# Antibody Fv variants against a DUF4376 domain-containing protein

The surface covered by this antibody Fv lay across strands and neighbouring helices of a DUF4376 domain-containing protein, with loops at its rim. It mixed aromatic, aliphatic and charged side chains.

Target sequence: MWLDKSTRVGLFNSISIEKQIGKSDTVLWYDAIKYIIPIPDALAMLNALELYALNCYNVTQSHIAAVRLLQTIEEIENYDYKSGYPVKLSFLG

Starting design: VH: EVQLVQSGAEVKKPGASVKVSCKASGYTDTIHRDHWVRQAPGQGLEWIGYILFVIGYATYARKFQGRVTMTADTSTSTVYMELSSLRSEDTAVYYCARTPAKVGSDDEYWGQGTLVTVSS VL: DVQVTQSPSSLSASVGDRVTITCRSSQSILDSAGDDTLSWYLHKPGKAPQLLIYEASNRASGVPDRFSGSGSGTDFTLTISSLQPEDFATYYCQQSYLYRWTFGQGTKVEIK

This is the structural model for those sequences.
Amino acid sequence: MWLDKSTRVGLFNSISIEKQIGKSDTVLWYDAIKYIIPIPDALAMLNALELYALNCYNVTQSHIAAVRLLQTIEEIENYDYKSGYPVKLSFLG
Amino acid sequence: EVQLVQSGAEVKKPGASVKVSCKASGYTDTIHRDHWVRQAPGQGLEWIGYILFVIGYATYARKFQGRVTMTADTSTSTVYMELSSLRSEDTAVYYCARTPAKVGSDDEYWGQGTLVTVSS
Amino acid sequence: DVQVTQSPSSLSASVGDRVTITCRSSQSILDSAGDDTLSWYLHKPGKAPQLLIYEASNRASGVPDRFSGSGSGTDFTLTISSLQPEDFATYYCQQSYLYRWTFGQGTKVEIK
Repeated sequence: MWLDKSTRVGLFNSISIEKQIGKSDTVLWYDAIKYIIPIPDALAMLNALELYALNCYNVTQSHIAAVRLLQTIEEIENYDYKSGYPVKLSFLG
Repeated sequence: EVQLVQSGAEVKKPGASVKVSCKASGYTDTIHRDHWVRQAPGQGLEWIGYILFVIGYATYARKFQGRVTMTADTSTSTVYMELSSLRSEDTAVYYCARTPAKVGSDDEYWGQGTLVTVSS
Repeated sequence: DVQVTQSPSSLSASVGDRVTITCRSSQSILDSAGDDTLSWYLHKPGKAPQLLIYEASNRASGVPDRFSGSGSGTDFTLTISSLQPEDFATYYCQQSYLYRWTFGQGTKVEIK
């Protein structure tokens, strides 16, 4: 499972503060394992998660818009709602 | 058993580009970095950069900034290092090395090396 | 980036000798976990580098206990307590602070 939105926002804010006060690295915990990560790497990971989530949202909205234009039950039942999604980021498990 | 297998030797002319691959098998850690290191004839080891495999984030040594690009293909467990605008001094053996992101690990693996020769 | 300097550049030794190689970094390489980010590698022609010591003093898996590392901050030492025939190679120190690597220029250990 992904980190939930509130956790991602919280980590981004906290790490941005660490950057502002001059730290070079940060600590992240995952599955009880400690990681020491350079702040640029940590922010890149969080940015990748947010762009993935945004892409998924946009694809879903596109499918909703496309389905709304369909006229028959057969067209709706045959609609490929799984297409267009990005490849799941591997570290999200 | 963890194994990193690199692509074969390359001969290139000055001004060309080369793309070396490094394919991993048997590796199971979730988060890791893939480093690239070269050794020119008669020289020591020289770090080129790393890629944080899972998200494709790369950082490079200043000497190579602007000439090197690292990419990752998670579906094939392969990383690539591309060096452009080749010069004769880029002749070297290029190694990939994989390190886990977790603290305190010595689980480090090296590829067999790839000879890149740049000659006119 | 952090620079590291090894001494000596080369040395001649006999089997059984005690060998000491030093490495100095241009700044502290102590990370926020309190670990010195200094490694030692063995390198022979035609082979990939082999990790001997990580975090200044931890011996890598499978490395004989005649290899030991010490030091902290900016000054580090690799010691081979009793040199064996397979130990004739070039040795590199390497700093990895914030995962950016810098290698020393190498120390060639040659048979006397």

All structures and outcomes were computed, with each edit's effect inferred from a predicted complex rather than measured. Residues are numbered sequentially along each chain, not by an antibody scheme.

## Heavy-chain Val54 to Gly and light-chain Ser32 to Arg

According to the prediction, this variant bound no differently from the starting design, which remained the running best. The edits removed a side chain from CDR-H2 and added a charge to CDR-L1, but neither design could be placed reliably on the target.

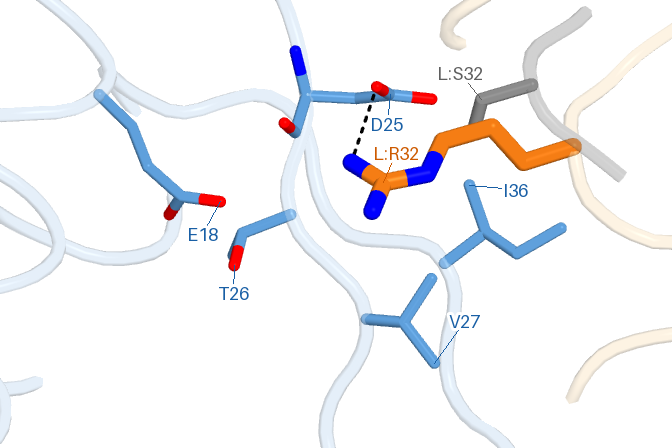
Light-chain Ser32 to Arg near target Asp25, Val27 and Ile36, with the old side chain gray, the new one orange and target residues blue. Here and below, any dashes link polar atoms that lie close in one sampled model; only those that persist from model to model count as bonds in the text.

## Heavy-chain Ala101 to Phe and light-chain Ser32 to Asn

These edits probably left binding just as tight, by the model's estimate, and were not kept. Even with an aromatic ring in CDR-H3, the binder's position stayed uncertain.

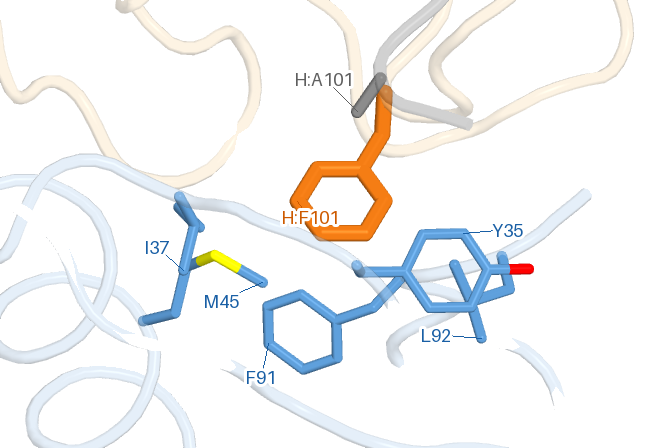
Heavy-chain Ala101 to Phe near target Tyr35, Ile37 and Met45, with the old binder laid onto the new pose.

## Light-chain Ala33 to Tyr and Leu98 to Met

This variant, edited in CDR-L1 and CDR-L3, was predicted to engage the target less strongly than the running best and was dropped. There were no trustworthy contacts to explain the decline.

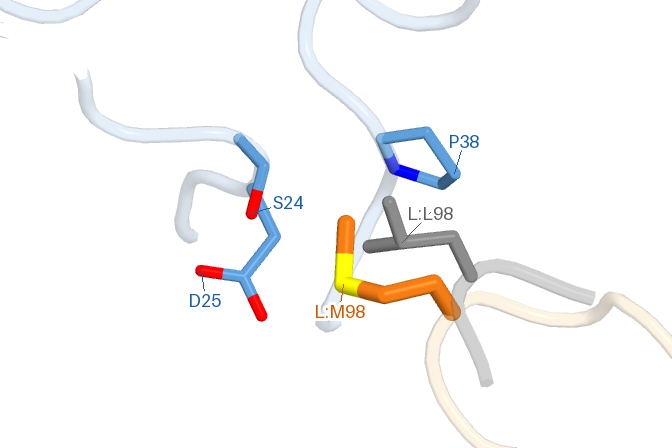
Light-chain Leu98 to Met near target Ser24, Asp25 and Pro38.

## Heavy-chain Tyr57 to Lys and light-chain Asp31 to Asn

What these edits did was boost predicted binding greatly, and both were carried forward. The complex now had a defined pose. Heavy-chain Lys57 in CDR-H2 formed a salt bridge with target Asp41 and touched Ala44, while light-chain Asn31 in CDR-L1 rested against target Ile36. Both edits made the binder more positive, which plausibly suited a site bearing aspartates, though their contributions could not be separated.

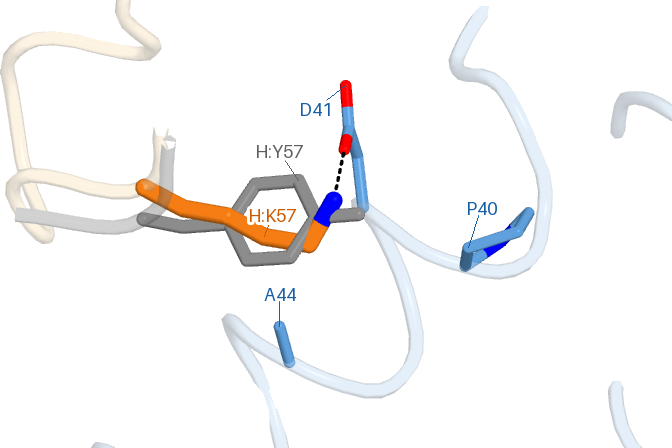
Heavy-chain Tyr57 to Lys near target Pro40, Asp41 and Ala44.

## Heavy-chain Ile55 to Gln

When Ile55 to Gln was modeled, the complex was destabilized, so isoleucine stayed. From CDR-H2 it had covered target Ala44, Met45 and Phe91, whereas glutamine reached only Phe91. The salt bridge from heavy-chain Arg33 to target Asp41 also disappeared. A polar amide was probably a poor match for this hydrophobic patch.

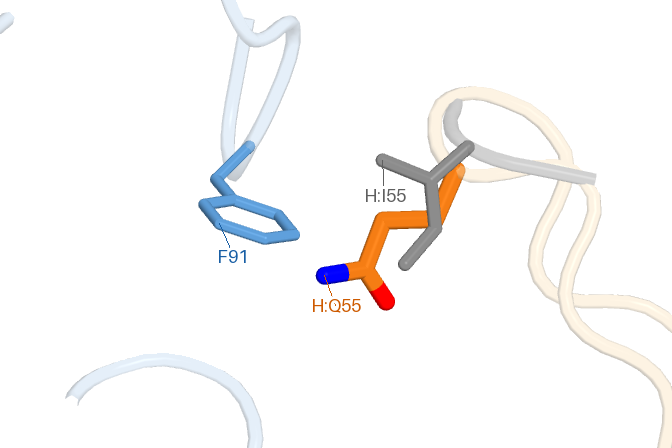
Heavy-chain Ile55 to Gln near target Phe91, with the old binder laid onto the new pose.

## Heavy-chain Thr30 to Ile and Leu52 to His

According to the prediction, this variant bound worse than the running best, and it was set aside. Thr30 in CDR-H1 had touched target Phe91, and Leu52 in CDR-H2 had lain against target Asp41 and Met45. Neither replacement held a steady contact, and heavy-chain Arg33 and Tyr50 lost their polar links to target Asp41. Either edit could have been responsible.

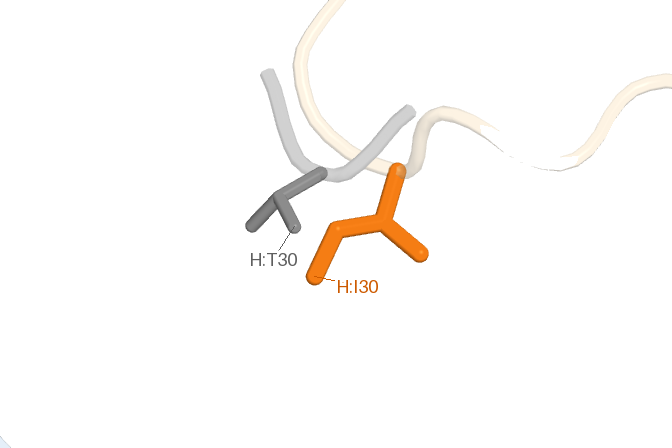
Heavy-chain Thr30 to Ile, with the old binder laid onto the new pose and no target residue close enough to draw.

## Heavy-chain Arg33 to His and Ala101 to Trp

These edits probably left the binder holding the target more tightly, as modeled, and the variant became the running best. In CDR-H1, His33 replaced the salt bridge to target Asp41 with a hydrogen bond. In CDR-H3, alanine had met only target Tyr35, while tryptophan also reached Ile37 and Met45, spanning strand and helix. Burying that nonpolar surface may have helped, but the gain belonged to the pair.

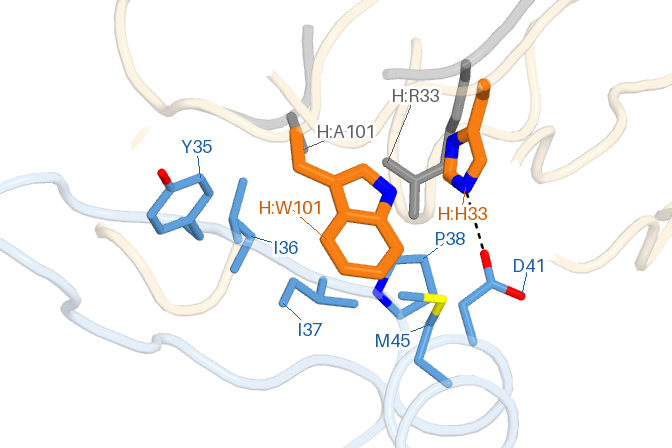
Heavy-chain Ala101 to Trp and Arg33 to His near target Tyr35, Ile37, Asp41 and Met45.

## Heavy-chain Ile31 to Val

The Ile31 to Val variant was predicted to engage the target about as strongly as the running best, which stood. The shorter CDR-H1 side chain still reached target Met45 and Phe91, suggesting that the missing methyl group mattered little. A backbone hydrogen bond appeared between heavy-chain Trp101 and target Ile36 without evident benefit.

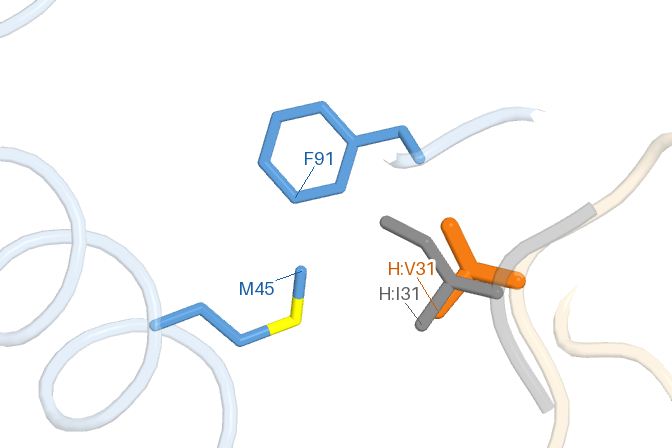
Heavy-chain Ile31 to Val near target Met45 and Phe91.

## Heavy-chain Ile55 to Phe and Trp101 to Arg

What this pair did was sharply reduce predicted binding, and it was discarded. Phenylalanine gave up target Ala44 while adding Leu49 and Phe91. Arginine only grazed the target strand, where tryptophan had lain across Tyr35, Ile37 and Met45. A charge beside that nonpolar surface may have been costly, as may the extra bulk in CDR-H2.

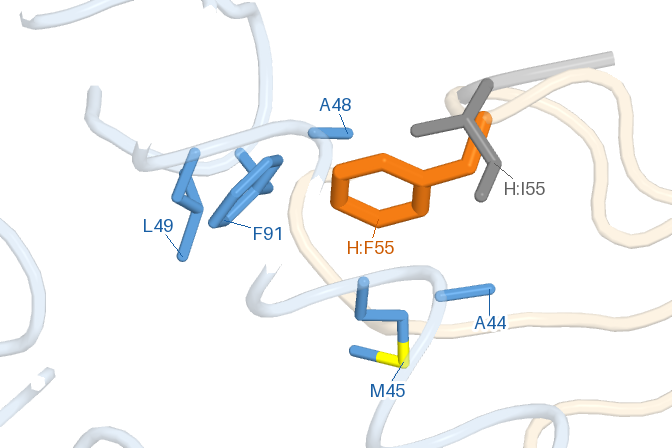
Heavy-chain Ile55 to Phe near target Ala44, Met45, Ala48, Leu49 and Phe91.

## Heavy-chain Leu52 to Asp and light-chain Asn31 to Pro

When these edits were modeled, the complex was strongly destabilized, and neither was kept. Proline preserved the light-chain contact with target Ile36, but aspartate lost leucine's hold on target Asp41 and Met45. Heavy-chain His33 also lost its hydrogen bond to target Asp41. Repulsion between the two carboxylates was a plausible cause, although proline may also have strained CDR-L1.

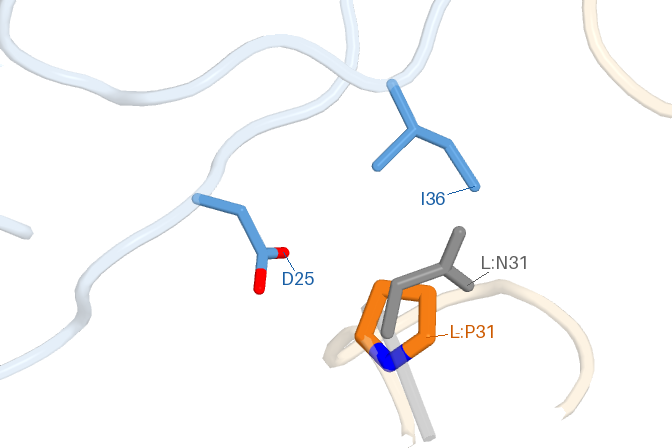
Light-chain Asn31 to Pro near target Asp25 and Ile36.

## Heavy-chain His33 to Tyr

According to the prediction, the His33 to Tyr variant bound better than the running best, and it took that place. Tyrosine kept a hydrogen bond to target Asp41 and also packed against it. Elsewhere, heavy-chain Thr30 and Ile55 picked up target Phe91, and heavy-chain Trp101 reached target Leu28. The larger ring likely filled the space beside the aspartate more fully while still offering it a donor.

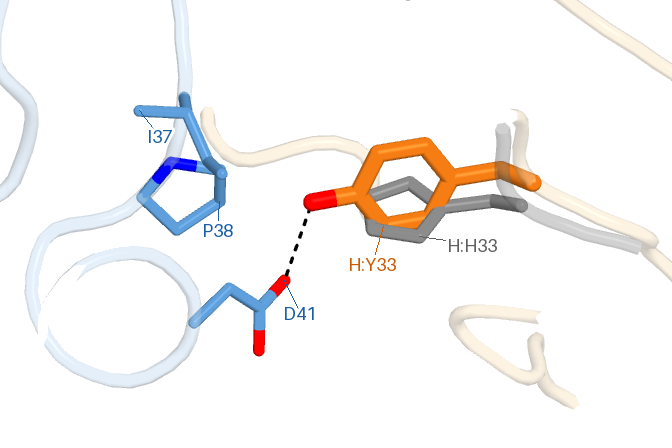
Heavy-chain His33 to Tyr near target Ile37, Pro38 and Asp41.

## Heavy-chain Trp101 to Ala and Lys102 to Phe

These CDR-H3 edits probably left computed binding just as tight, so the running best was unchanged. Alanine lost target Leu28, Ile37 and Met45 but retained Tyr35 and the backbone hydrogen bond with Ile36. Phenylalanine met target Ile33 and Tyr35, as lysine had. Either tryptophan mattered less than its reach suggested, or its loss was offset by phenylalanine and by new contacts from heavy-chain Thr30 and Ile31 to target Tyr35.

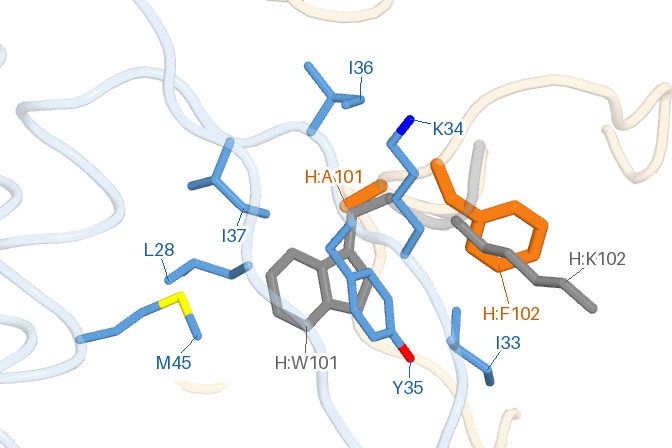
Heavy-chain Trp101 to Ala and Lys102 to Phe near target Leu28, Ile33, Tyr35, Ile37 and Met45.

## Light-chain Leu98 to Tyr

The Leu98 to Tyr variant engaged the target less strongly in the model than the running best did, so leucine stayed. This CDR-L3 residue kept target Ser24 but traded Asp25 for Pro38. Heavy-chain Ile55 and Trp101 lost target Phe91 and Leu28 respectively, hinting that the larger ring shifted how the whole Fv sat.

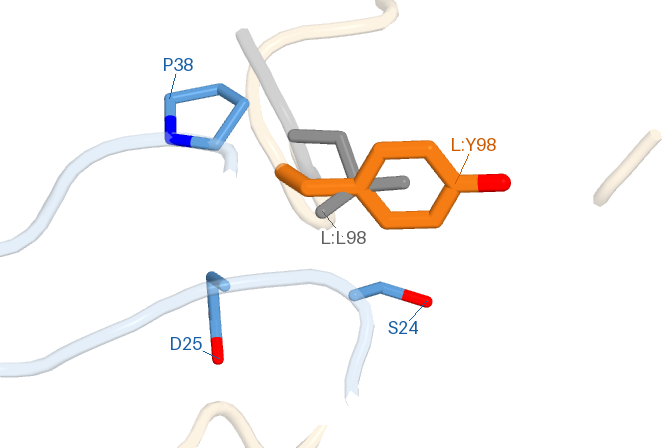
Light-chain Leu98 to Tyr near target Ser24, Asp25 and Pro38.

## Heavy-chain Leu52 to Lys and Ile55 to Met

What these CDR-H2 edits did was greatly reduce predicted binding, and both were dropped. Lysine gained a salt bridge with target Asp41 but left Met45, while the new methionine no longer reached target Ala44 or Phe91. Heavy-chain Thr30 and Ile31 came away from the same patch. The added charge pair apparently could not repay the lost hydrophobic packing.

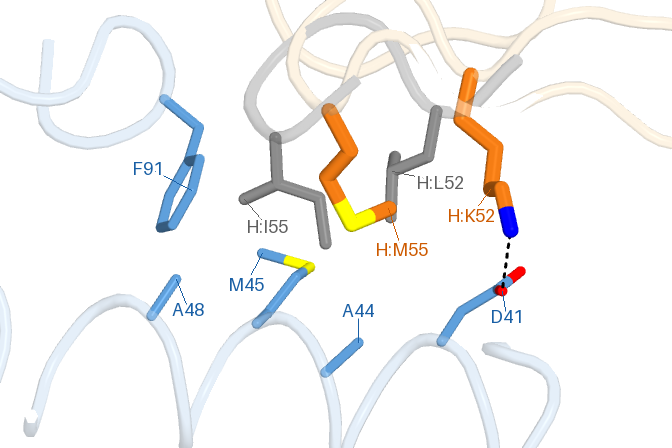
Heavy-chain Ile55 to Met and Leu52 to Lys near target Asp41, Ala44, Met45 and Phe91.

## Heavy-chain Val103 to Ile and light-chain Tyr99 to Arg

When this pair was modeled, the complex was destabilized, and the running best stood. In CDR-H3, isoleucine still lay along target Lys34, Tyr35 and Ile36 but lacked valine's backbone hydrogen bond with Lys34. In CDR-L3, arginine kept tyrosine's hydrogen bond to the backbone of target Ile36 but no longer packed against that residue. Either edit may have loosened the fit along the strand.

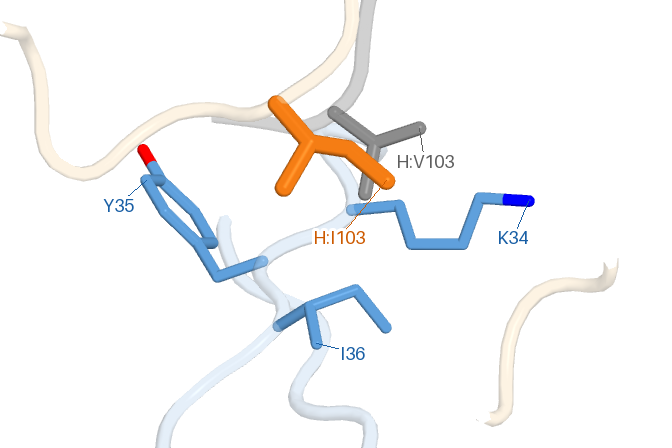
Heavy-chain Val103 to Ile near target Lys34, Tyr35 and Ile36.

## Heavy-chain Ile31 to Tyr and Val54 to Met

According to the prediction, this variant bound no differently from the running best, and it was not adopted. Tyrosine met target Tyr35 instead of Trp2, Met45 and Phe91. Methionine kept valine's contact with target Phe91 and added Met45, perhaps covering some of the vacated surface.

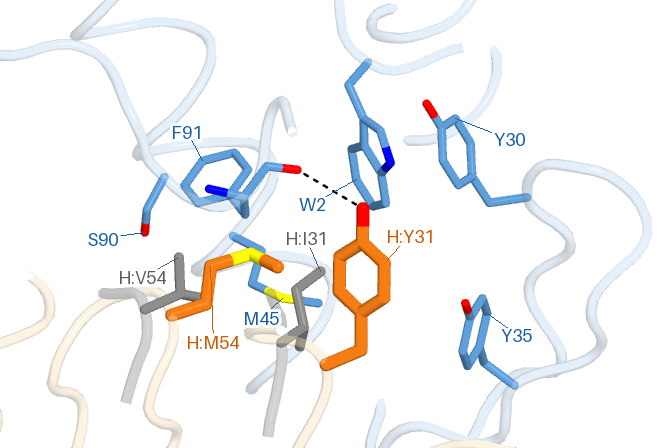
Heavy-chain Ile31 to Tyr and Val54 to Met near target Trp2, Tyr35, Met45 and Phe91.

## The final design

The best design overall was the heavy-chain His33 to Tyr variant. Relative to the start, it carried heavy-chain Arg33 to Tyr, Tyr57 to Lys and Ala101 to Trp, plus light-chain Asp31 to Asn. It was predicted to bind far better than the start, with moderate confidence in the interface.

Final design: VH: EVQLVQSGAEVKKPGASVKVSCKASGYTDTIHYDHWVRQAPGQGLEWIGYILFVIGKATYARKFQGRVTMTADTSTSTVYMELSSLRSEDTAVYYCARTPWKVGSDDEYWGQGTLVTVSS VL: DVQVTQSPSSLSASVGDRVTITCRSSQSILNSAGDDTLSWYLHKPGKAPQLLIYEASNRASGVPDRFSGSGSGTDFTLTISSLQPEDFATYYCQQSYLYRWTFGQGTKVEIK

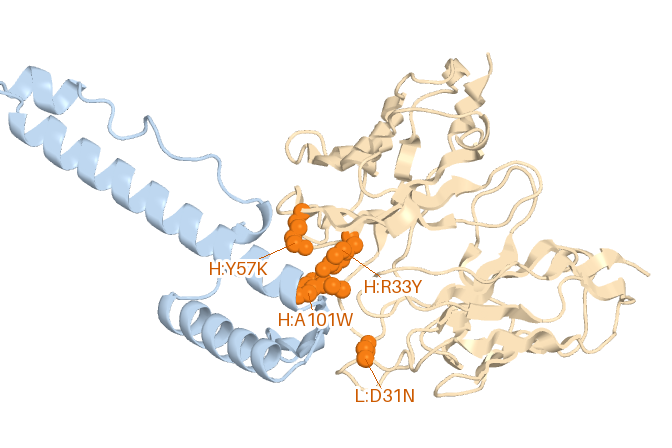
The whole final complex, with the target pale blue, the binder pale orange and side chains that differ from the start as orange spheres.

## What this target wants from a binder

The predictions favored surrounding target Asp41 with hydrogen-bond donors and a positive charge, supplied by heavy-chain Tyr33, Tyr50 and Lys57. Of these, only Tyr33 was supported by a single edit.

Over target Ala44, Met45 and Phe91, they favored branched aliphatic side chains, especially heavy-chain Leu52 and Ile55. Every variant replacing either fared worse, although only Ile55 to Gln was tested alone. Heavy-chain positions 31 and 54 appeared more tolerant.

Along the target strand from Lys34 to Pro38, the favored design used backbone hydrogen bonds from heavy-chain Trp101 and Val103, with light-chain Asn31 and Tyr99 against target Ile36. The tryptophan covered a broad surface but was dispensable when heavy-chain position 102 was phenylalanine.

The predictions argued against polar or charged residues at heavy-chain positions 52 and 55, and against tyrosine at light-chain position 98. On the weaker evidence of paired edits, they also disfavored arginine at heavy-chain position 101 or light-chain position 99.